Substitutions in an antibody Fv against a cold-shock protein

The target was a cold-shock protein, one of a family of small proteins that bind single-stranded nucleic acids. All structures and outcomes here came from computational predictions evaluated at the interface, not from measurements.

Target sequence: MATGTVKWFNATKGFGFIQPDAGGADVFVHISAVERAGLRSLADGQKVSYEVEQDRRTGKSSAGNLQAI

Starting design: VH: QVQLQESGPGLVKPSETLSLTCSVSGGSVSDHSLTWIRQPPGKGLEWVGYIFNKRRTNYNPSLKSRITISVAPSKNHFSLELTSMTAADTAVYYCARVNYEDESGSYYWGQGTLVTVSS VL: DIVMTQSPVSLPVTPGEPASISCNSSQSLLHSGGVNDLDWYLQKPGQSPKLMIYLASNRDFGVPDRFSGSGSGTDFTLKISRVEAEDVGVYYCMQDKQGTMTFGPGTRVDIK

Predicted starting complex, target first:
Amino acid sequence: MATGTVKWFNATKGFGFIQPDAGGADVFVHISAVERAGLRSLADGQKVSYEVEQDRRTGKSSAGNLQAI
Amino acid sequence: QVQLQESGPGLVKPSETLSLTCSVSGGSVSDHSLTWIRQPPGKGLEWVGYIFNKRRTNYNPSLKSRITISVAPSKNHFSLELTSMTAADTAVYYCARVNYEDESGSYYWGQGTLVTVSS
Amino acid sequence: DIVMTQSPVSLPVTPGEPASISCNSSQSLLHSGGVNDLDWYLQKPGQSPKLMIYLASNRDFGVPDRFSGSGSGTDFTLKISRVEAEDVGVYYCMQDKQGTMTFGPGTRVDIK
Repeated sequence: MATGTVKWFNATKGFGFIQPDAGGADVFVHISAVERAGLRSLADGQKVSYEVEQDRRTGKSSAGNLQAI
Repeated sequence: QVQLQESGPGLVKPSETLSLTCSVSGGSVSDHSLTWIRQPPGKGLEWVGYIFNKRRTNYNPSLKSRITISVAPSKNHFSLELTSMTAADTAVYYCARVNYEDESGSYYWGQGTLVTVSS
Repeated sequence: DIVMTQSPVSLPVTPGEPASISCNSSQSLLHSGGVNDLDWYLQKPGQSPKLMIYLASNRDFGVPDRFSGSGSGTDFTLKISRVEAEDVGVYYCMQDKQGTMTFGPGTRVDIK
């Protein structure tokens, strides 16, 4: 379980990045993870909790199990 | 490597409907932003619209009433229909899919297909 | 609707000299997190557009470091420190903030 702040999100492209509260590299978030959380989109500066998962499309780390906090 | 290929008629009569298909290989249409862009000969790029998972669409307001974009996931295709074609719609039509493999959010573009509106 | 403008329309350059291209948006492209949602594309003759700079200032993979992007809010600049023959083409700025996509009208860079 990690927490962070949405750095930016672009719904046209279908992705964005979360800045982790703990520091380190920004975390990729796909719009499908946003929709699974029951959200239409993410706003800049929005606080979220998430888990780091492996993205099936890229094999890279991404945010999953999102919740607005 | 993701590749996109436009297909459809190169010539359309005025008032008829253009129907184009984009075939995607080396990647999926599902869970990706899928976009149509056009470029009249010698002119700049103009966005037509996009679709995501059949659910999220947005169309260029100047064309909105004439546009339908759809996805066929089972065939790994997506399509553009543009009704009531006029000479102003003569353009190279590109399909594009977002690339999530890097942080850039770039698009994989097709090679483009010229559509001429002529009687 | 966000209107994008570019200047100059045409930019003839001597190889080895610098080039500078401006892009202006009718609305701010700045996200509250400090990121500008502005991309630069190059369309070489007979080719599809290729991403050069994303999020105003980041070079895409494989783009030479003679290309740089700068600016924020509504005013953005693409610079080429020393133009090479392979840099010829039309440069477009593009925004896709808020669910729409618009391109600037393009700047043609040619060797004179």

Numbering runs sequentially along each chain, not by an antibody scheme. Binder residues are marked VH or VL, and unmarked residues belong to the target.

In the starting model, the target loop bearing Thr12 and Lys13 lay between the two chains. Lys13 formed salt bridges with VL Asp39 and VL Asp96 and rested against VH Ser33 and VH Val98. VH Tyr100 lay against Phe15, Phe28 and His30, while VH Arg56 reached Ile31, Glu35 and Arg40. VL His31 met Trp8 and Asp44. This design was the first incumbent, the best design so far, on which a candidate was built and against which it was judged.

1. The VL Asp37→Leu candidate's predicted engagement with the target remained steady. The aspartate, in CDR-L1, had hydrogen-bonded to Asn10, whereas leucine could not and only grazed Trp8. That bond appeared dispensable, but removing it brought no gain, so the incumbent stayed.

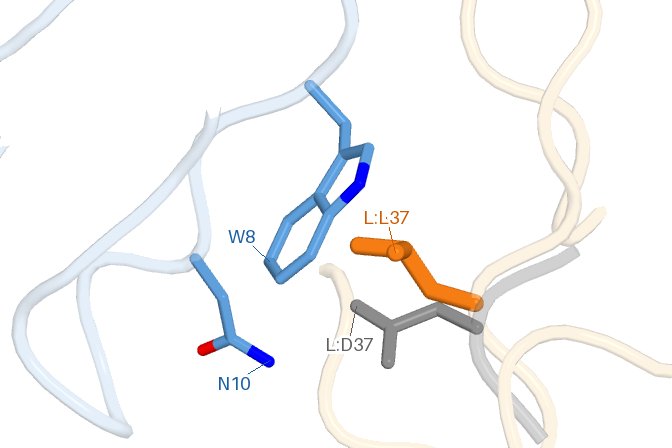
VL Asp37→Leu is shown with the old side chain in gray, the new one in orange, and target Trp8 and Asn10 in blue. The close-ups each come from a single predicted structure, whose polar contacts are dashed; a bond that most other predictions lack is treated as absent in the text.

2. In the model, VH Tyr107→Glu seemed to hurt binding. This CDR-H3 tyrosine had only brushed Thr12 and Lys13, and glutamate made no lasting contact. Some contacts appeared elsewhere, but VH Ser33 lost its packing on Lys13, VH Tyr100 its bond to that residue's backbone, and VH Glu103 its contact with Phe17. The ring may have braced its neighbours, and it was retained.

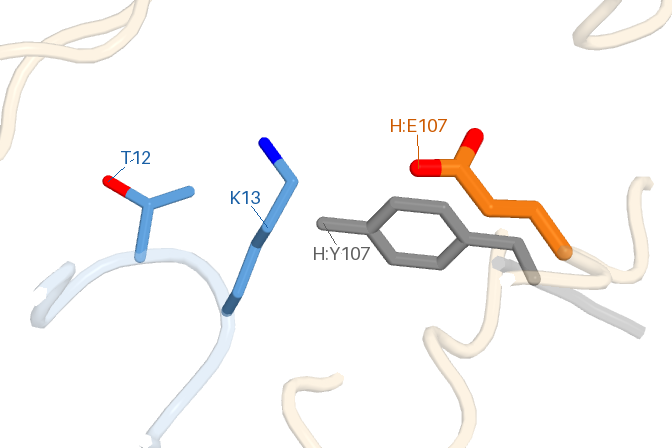
VH Tyr107→Glu is shown with target Thr12 and Lys13.

3. Were VH Asp31→Gln/VH Tyr100→Gln adopted, the target would be expected to be held about equally tightly. In CDR-H1, VH Gln31 kept the backbone hydrogen bond to His30 and added packing there. In CDR-H3, VH Gln100 still touched Phe15 and bonded to His30, but gave up packing against Phe28, His30 and Arg57 and the bond to the Lys13 backbone. Gains may have offset losses, though neither substitution was tested alone. Neither was kept.

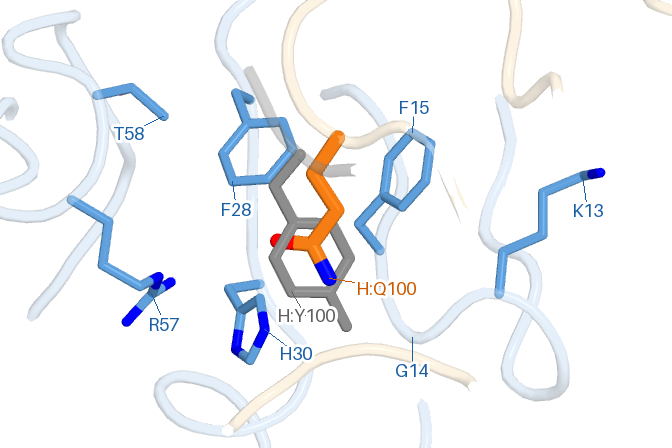
VH Tyr100→Gln is shown among target residues including Lys13, Phe15, Phe28, His30 and Arg57.

4. Assessed for binding, the VH Arg56→Trp candidate was computed to be about as strong as the incumbent. The CDR-H2 arginine had packed on Ile31, formed a salt bridge with Glu35 and bonded to the Arg40 backbone, but it also sat near Arg40's positive charge. Tryptophan simply lay against these residues. Trading mixed electrostatics for packing seemed an even exchange, and the incumbent stood.

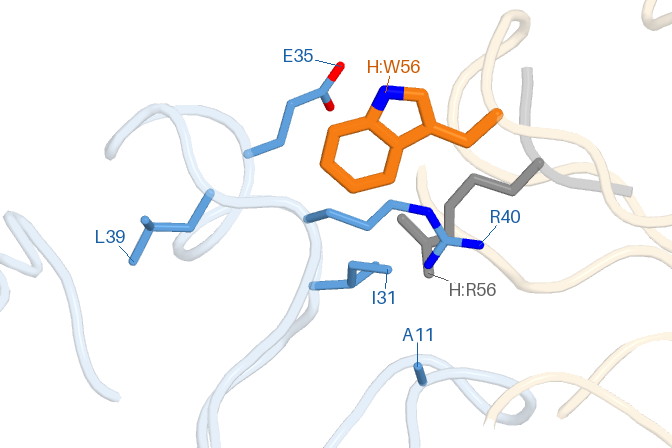
VH Arg56→Trp is shown with target Ala11, Ile31, Glu35, Leu39 and Arg40.

5. Against the incumbent, VH Arg56→Glu likely tied on predicted binding. Glutamate made no stable contact where arginine had reached Ile31, Glu35 and Arg40, while neighbouring VH Arg55 settled against Glu35. Tolerance of a charge reversal suggested that the original salt bridge gave little net benefit. The substitution was set aside.

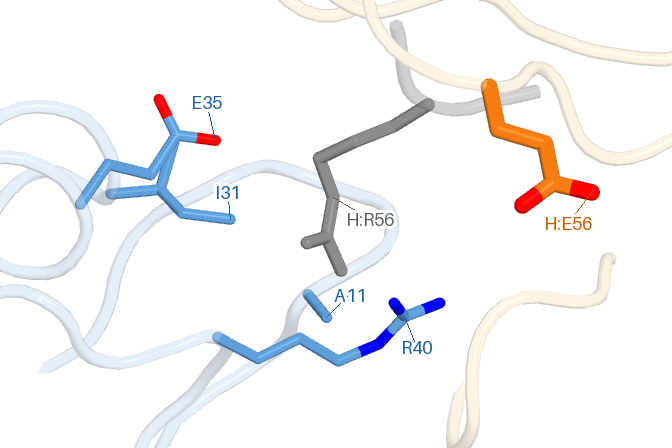
VH Arg56→Glu is shown with target Ala11, Ile31, Glu35 and Arg40.

6. For the VH Arg56→Leu candidate, modelled affinity held steady. Leucine gave up arginine's polar contacts and only skimmed Ile31, Glu35 and Arg40. Elsewhere, VH Tyr100 lost its hydrogen bond to His30 and gained packing on Lys13. The position evidently accepted very different side chains, and the incumbent was unchanged.

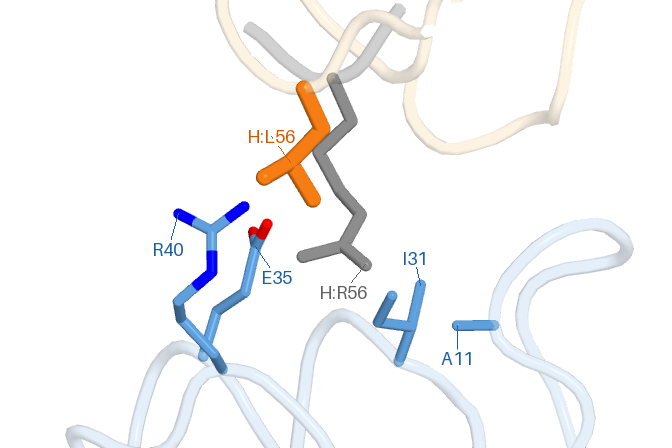
VH Arg56→Leu is shown with target Ala11, Ile31, Glu35 and Arg40.

7. The VL Asp96→Lys candidate's predicted engagement with the target faded sharply. The CDR-L3 aspartate had hydrogen-bonded to Asn10, held Thr12 through its own backbone and paired with the charge of Lys13. With lysine, the complex could not be placed reliably, so no new contacts could be read. A plausible cause was that a longer, positive side chain turned attraction to Lys13 into repulsion. The aspartate stayed.

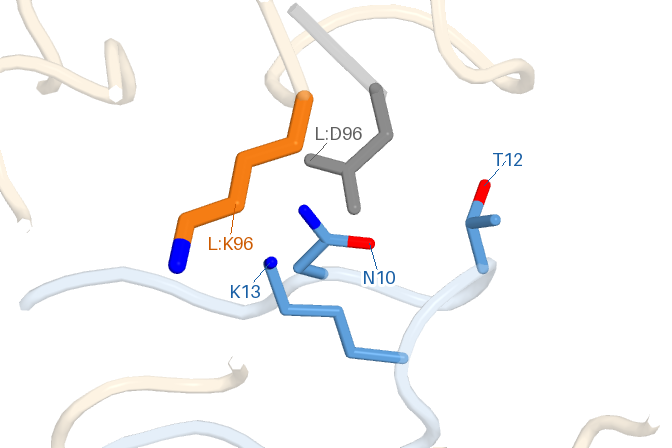
VL Asp96→Lys is laid onto the earlier design's pose, with target Asn10, Thr12 and Lys13.

8. In the model, VH Arg56→Phe/VL His31→Arg seemed to help binding. Phenylalanine lay against Ile31, Glu35 and Arg40, much as tryptophan had. In CDR-L1, VL Arg31 kept histidine's packing on Trp8 and Asp44, replaced the hydrogen bond to Asp44 with a salt bridge, and bonded to the Phe9 backbone. Among other shifts, VH Asn53 gained a bond to Glu35, while VH Val98 and VH Gly105 lost contacts with Lys13. A long cation suited a site with both an acid and an aromatic ring, but neither substitution was isolated, so the credit belonged to the pair. This candidate became the incumbent.

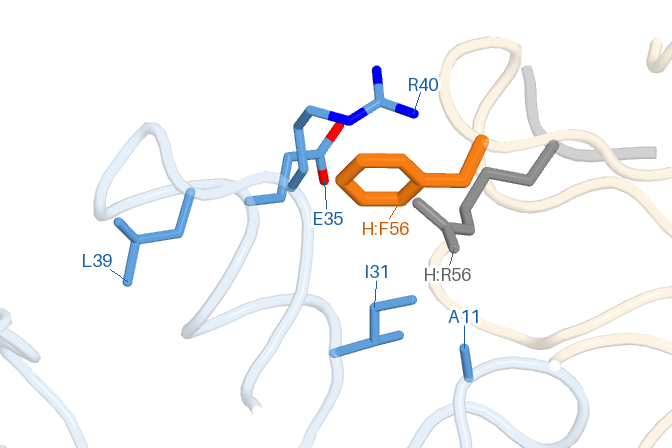
VH Arg56→Phe is shown with target Ala11, Ile31, Glu35, Leu39 and Arg40.

9. With VH Glu103→Tyr in place, the target was expected to be held more tightly. The CDR-H3 glutamate had rested on Phe17, and tyrosine covered both Phe17 and Phe28. An aromatic ring probably matched these exposed phenylalanines better than a carboxylate, which is costly to shield from water. The substitution was carried forward.

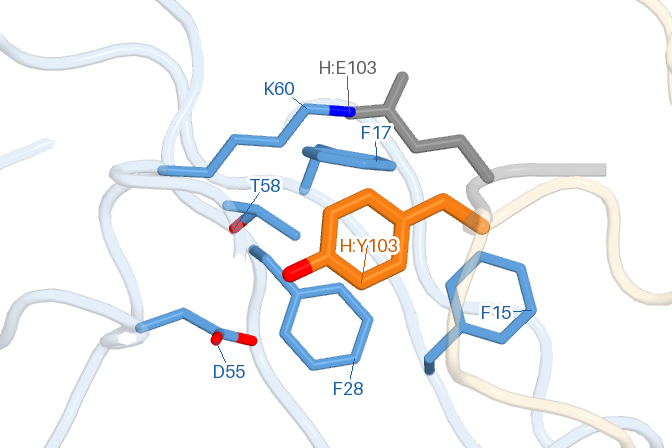
VH Glu103→Tyr is shown among target residues including Phe15, Phe17, Phe28 and Lys60.

10. On assessment, the VH Arg55→His candidate was predicted to bind about as strongly as the incumbent. In CDR-H2, arginine's packing against Glu35 gave way to a hydrogen bond from histidine to the same residue. The contacts appeared to be of similar worth, and arginine was kept.

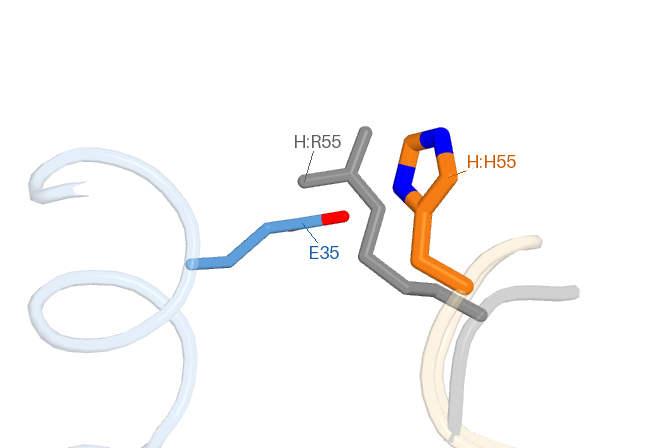
VH Arg55→His is shown with target Glu35.

11. Against the incumbent, VH Ser33→Ile likely won on computed binding. The CDR-H1 serine had bonded to the Thr12 backbone and touched Lys13. Isoleucine gave up the bond but packed against both Lys13 and Gly14. VH Val98 regained its contact with Lys13 as VH Tyr107 lost its own, and VH Phe52 reached Glu35. Glycine leaves room beside the backbone, and filling it with a branched nonpolar group may have outweighed the lost bond. The substitution joined the incumbent.

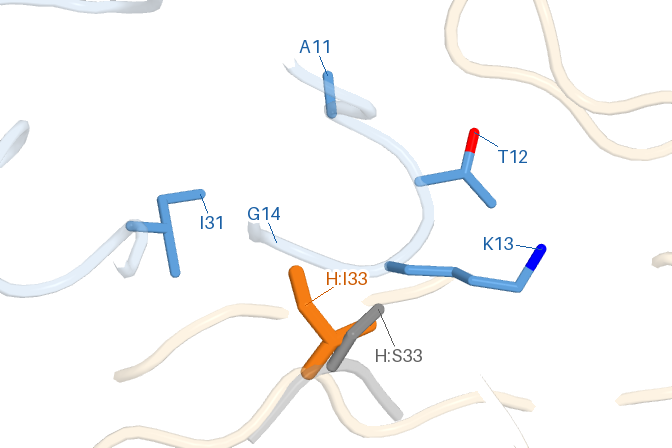
VH Ser33→Ile is shown with target Ala11, Thr12, Lys13, Gly14 and Ile31.

12. For the VL Val35→Ile candidate, predicted affinity was essentially unchanged. Both side chains leaned on Trp8 from CDR-L1, and the extra carbon found no new partner. VH Tyr107 returned to Lys13 without evident benefit, and valine remained.

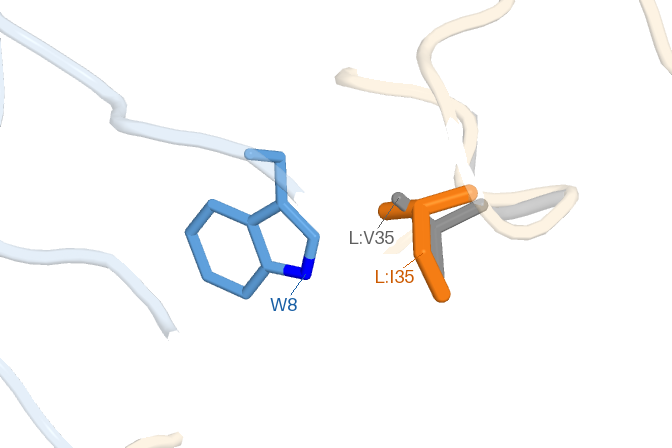
VL Val35→Ile is shown with target Trp8.

13. The VH Asn53→Ser/VH Val98→Ala candidate's modelled engagement with the target stayed level. Serine preserved the CDR-H2 hydrogen bond to Glu35, while the shorter alanine in CDR-H3 scarcely reached Lys13. Hydrogen bonds to Thr12 were lost from VL Gly99 and VL Thr100 and gained from VH Tyr107 and VL Asp96. These shifts may have balanced out, and the pair was not adopted.

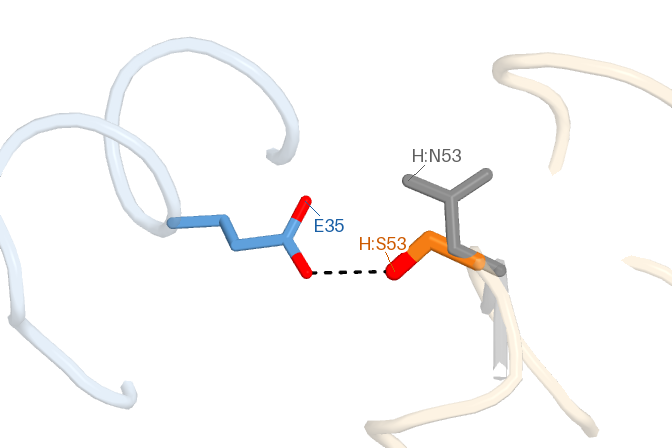
VH Asn53→Ser is shown with target Glu35.

14. VH Thr57→Lys seemed neutral for predicted binding. Neither side chain kept contact with the target from this CDR-H2 position, so the added charge presumably had no partner. The incumbent stood.

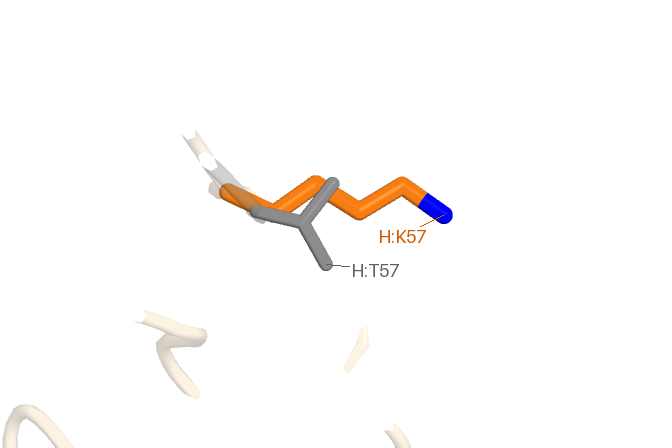
VH Thr57→Lys is shown with no target residue close enough to draw.

15. Were VH Gly105→Glu adopted, the target would be expected to be held more weakly. The CDR-H3 glycine had lightly touched Lys13 and Phe15. Glutamate packed against both, and VH Asp102 gained a salt bridge with Lys60, so the contacts did not explain the decline. Burying a charge beside Phe15 or straining the loop were possible costs. Glycine was retained.

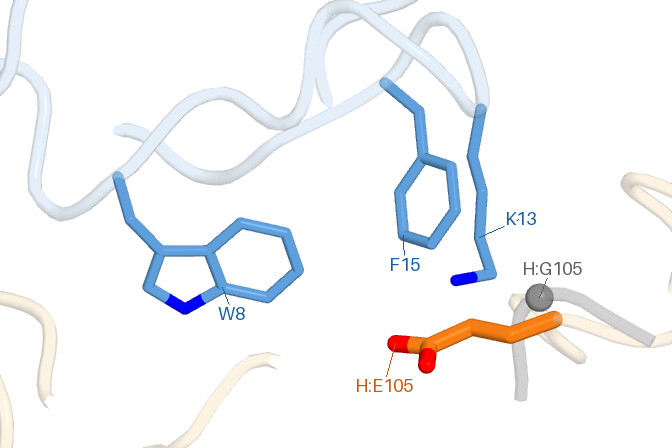
VH Gly105→Glu is shown with target Trp8, Lys13 and Phe15.

16. When assessed, the VH Lys54→Asp candidate was computed to bind about as well as the incumbent. Neither residue made a persistent contact from this CDR-H2 site, which probably explained why reversing the charge mattered so little. It was not carried forward.

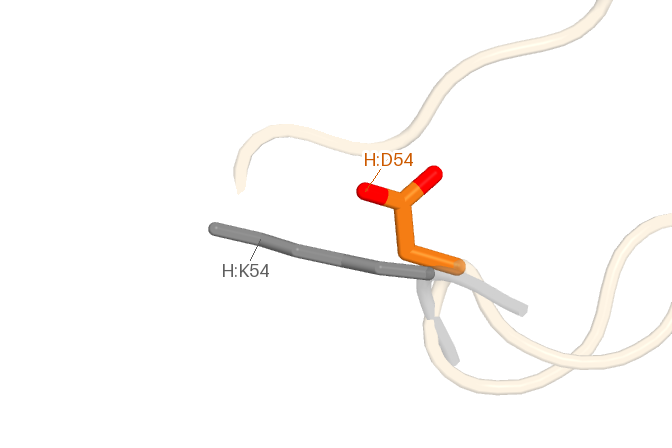
VH Lys54→Asp is shown with no target residue near enough to appear.

The best design overall carried VH Ser33→Ile/VH Arg56→Phe/VH Glu103→Tyr/VL His31→Arg. It was predicted to bind far better than the starting design, and its interface was modelled with confidence.

Final design: VH: QVQLQESGPGLVKPSETLSLTCSVSGGSVSDHILTWIRQPPGKGLEWVGYIFNKRFTNYNPSLKSRITISVAPSKNHFSLELTSMTAADTAVYYCARVNYEDYSGSYYWGQGTLVTVSS VL: DIVMTQSPVSLPVTPGEPASISCNSSQSLLRSGGVNDLDWYLQKPGQSPKLMIYLASNRDFGVPDRFSGSGSGTDFTLKISRVEAEDVGVYYCMQDKQGTMTFGPGTRVDIK

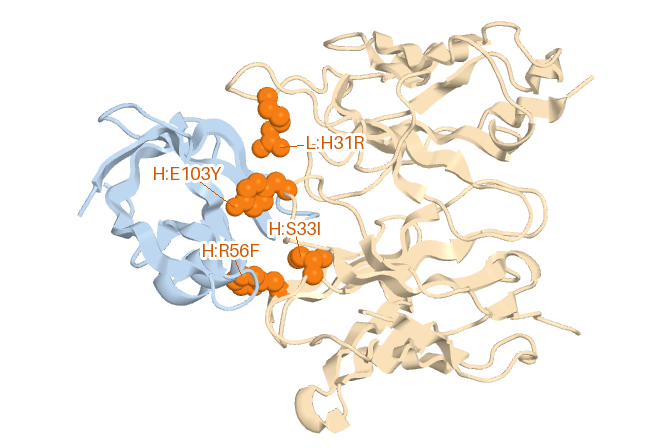
The final complex is shown with the target in pale blue, the binder in pale orange, and side chains that differ from the start as orange spheres.

The predictions favored a binder that met target Lys13 with acidic side chains at VL Asp96 and VL Asp39, though only the former was probed. Around that anchor, they favored nonpolar bulk at VH position 33 against Lys13 and Gly14, and an aromatic ring at VH position 103 over Phe17 and Phe28, with VH Tyr100 covering Phe15 and His30. Arginine at VL position 31, facing Trp8 and Asp44, was favored together with phenylalanine at VH position 56, a site that was otherwise permissive. Charge changes at VH positions 54 and 57 offered no evident gain. The substitutions to avoid were lysine at VL position 96 above all, and glutamate in place of VH Gly105 or VH Tyr107, however light their contacts with the target looked.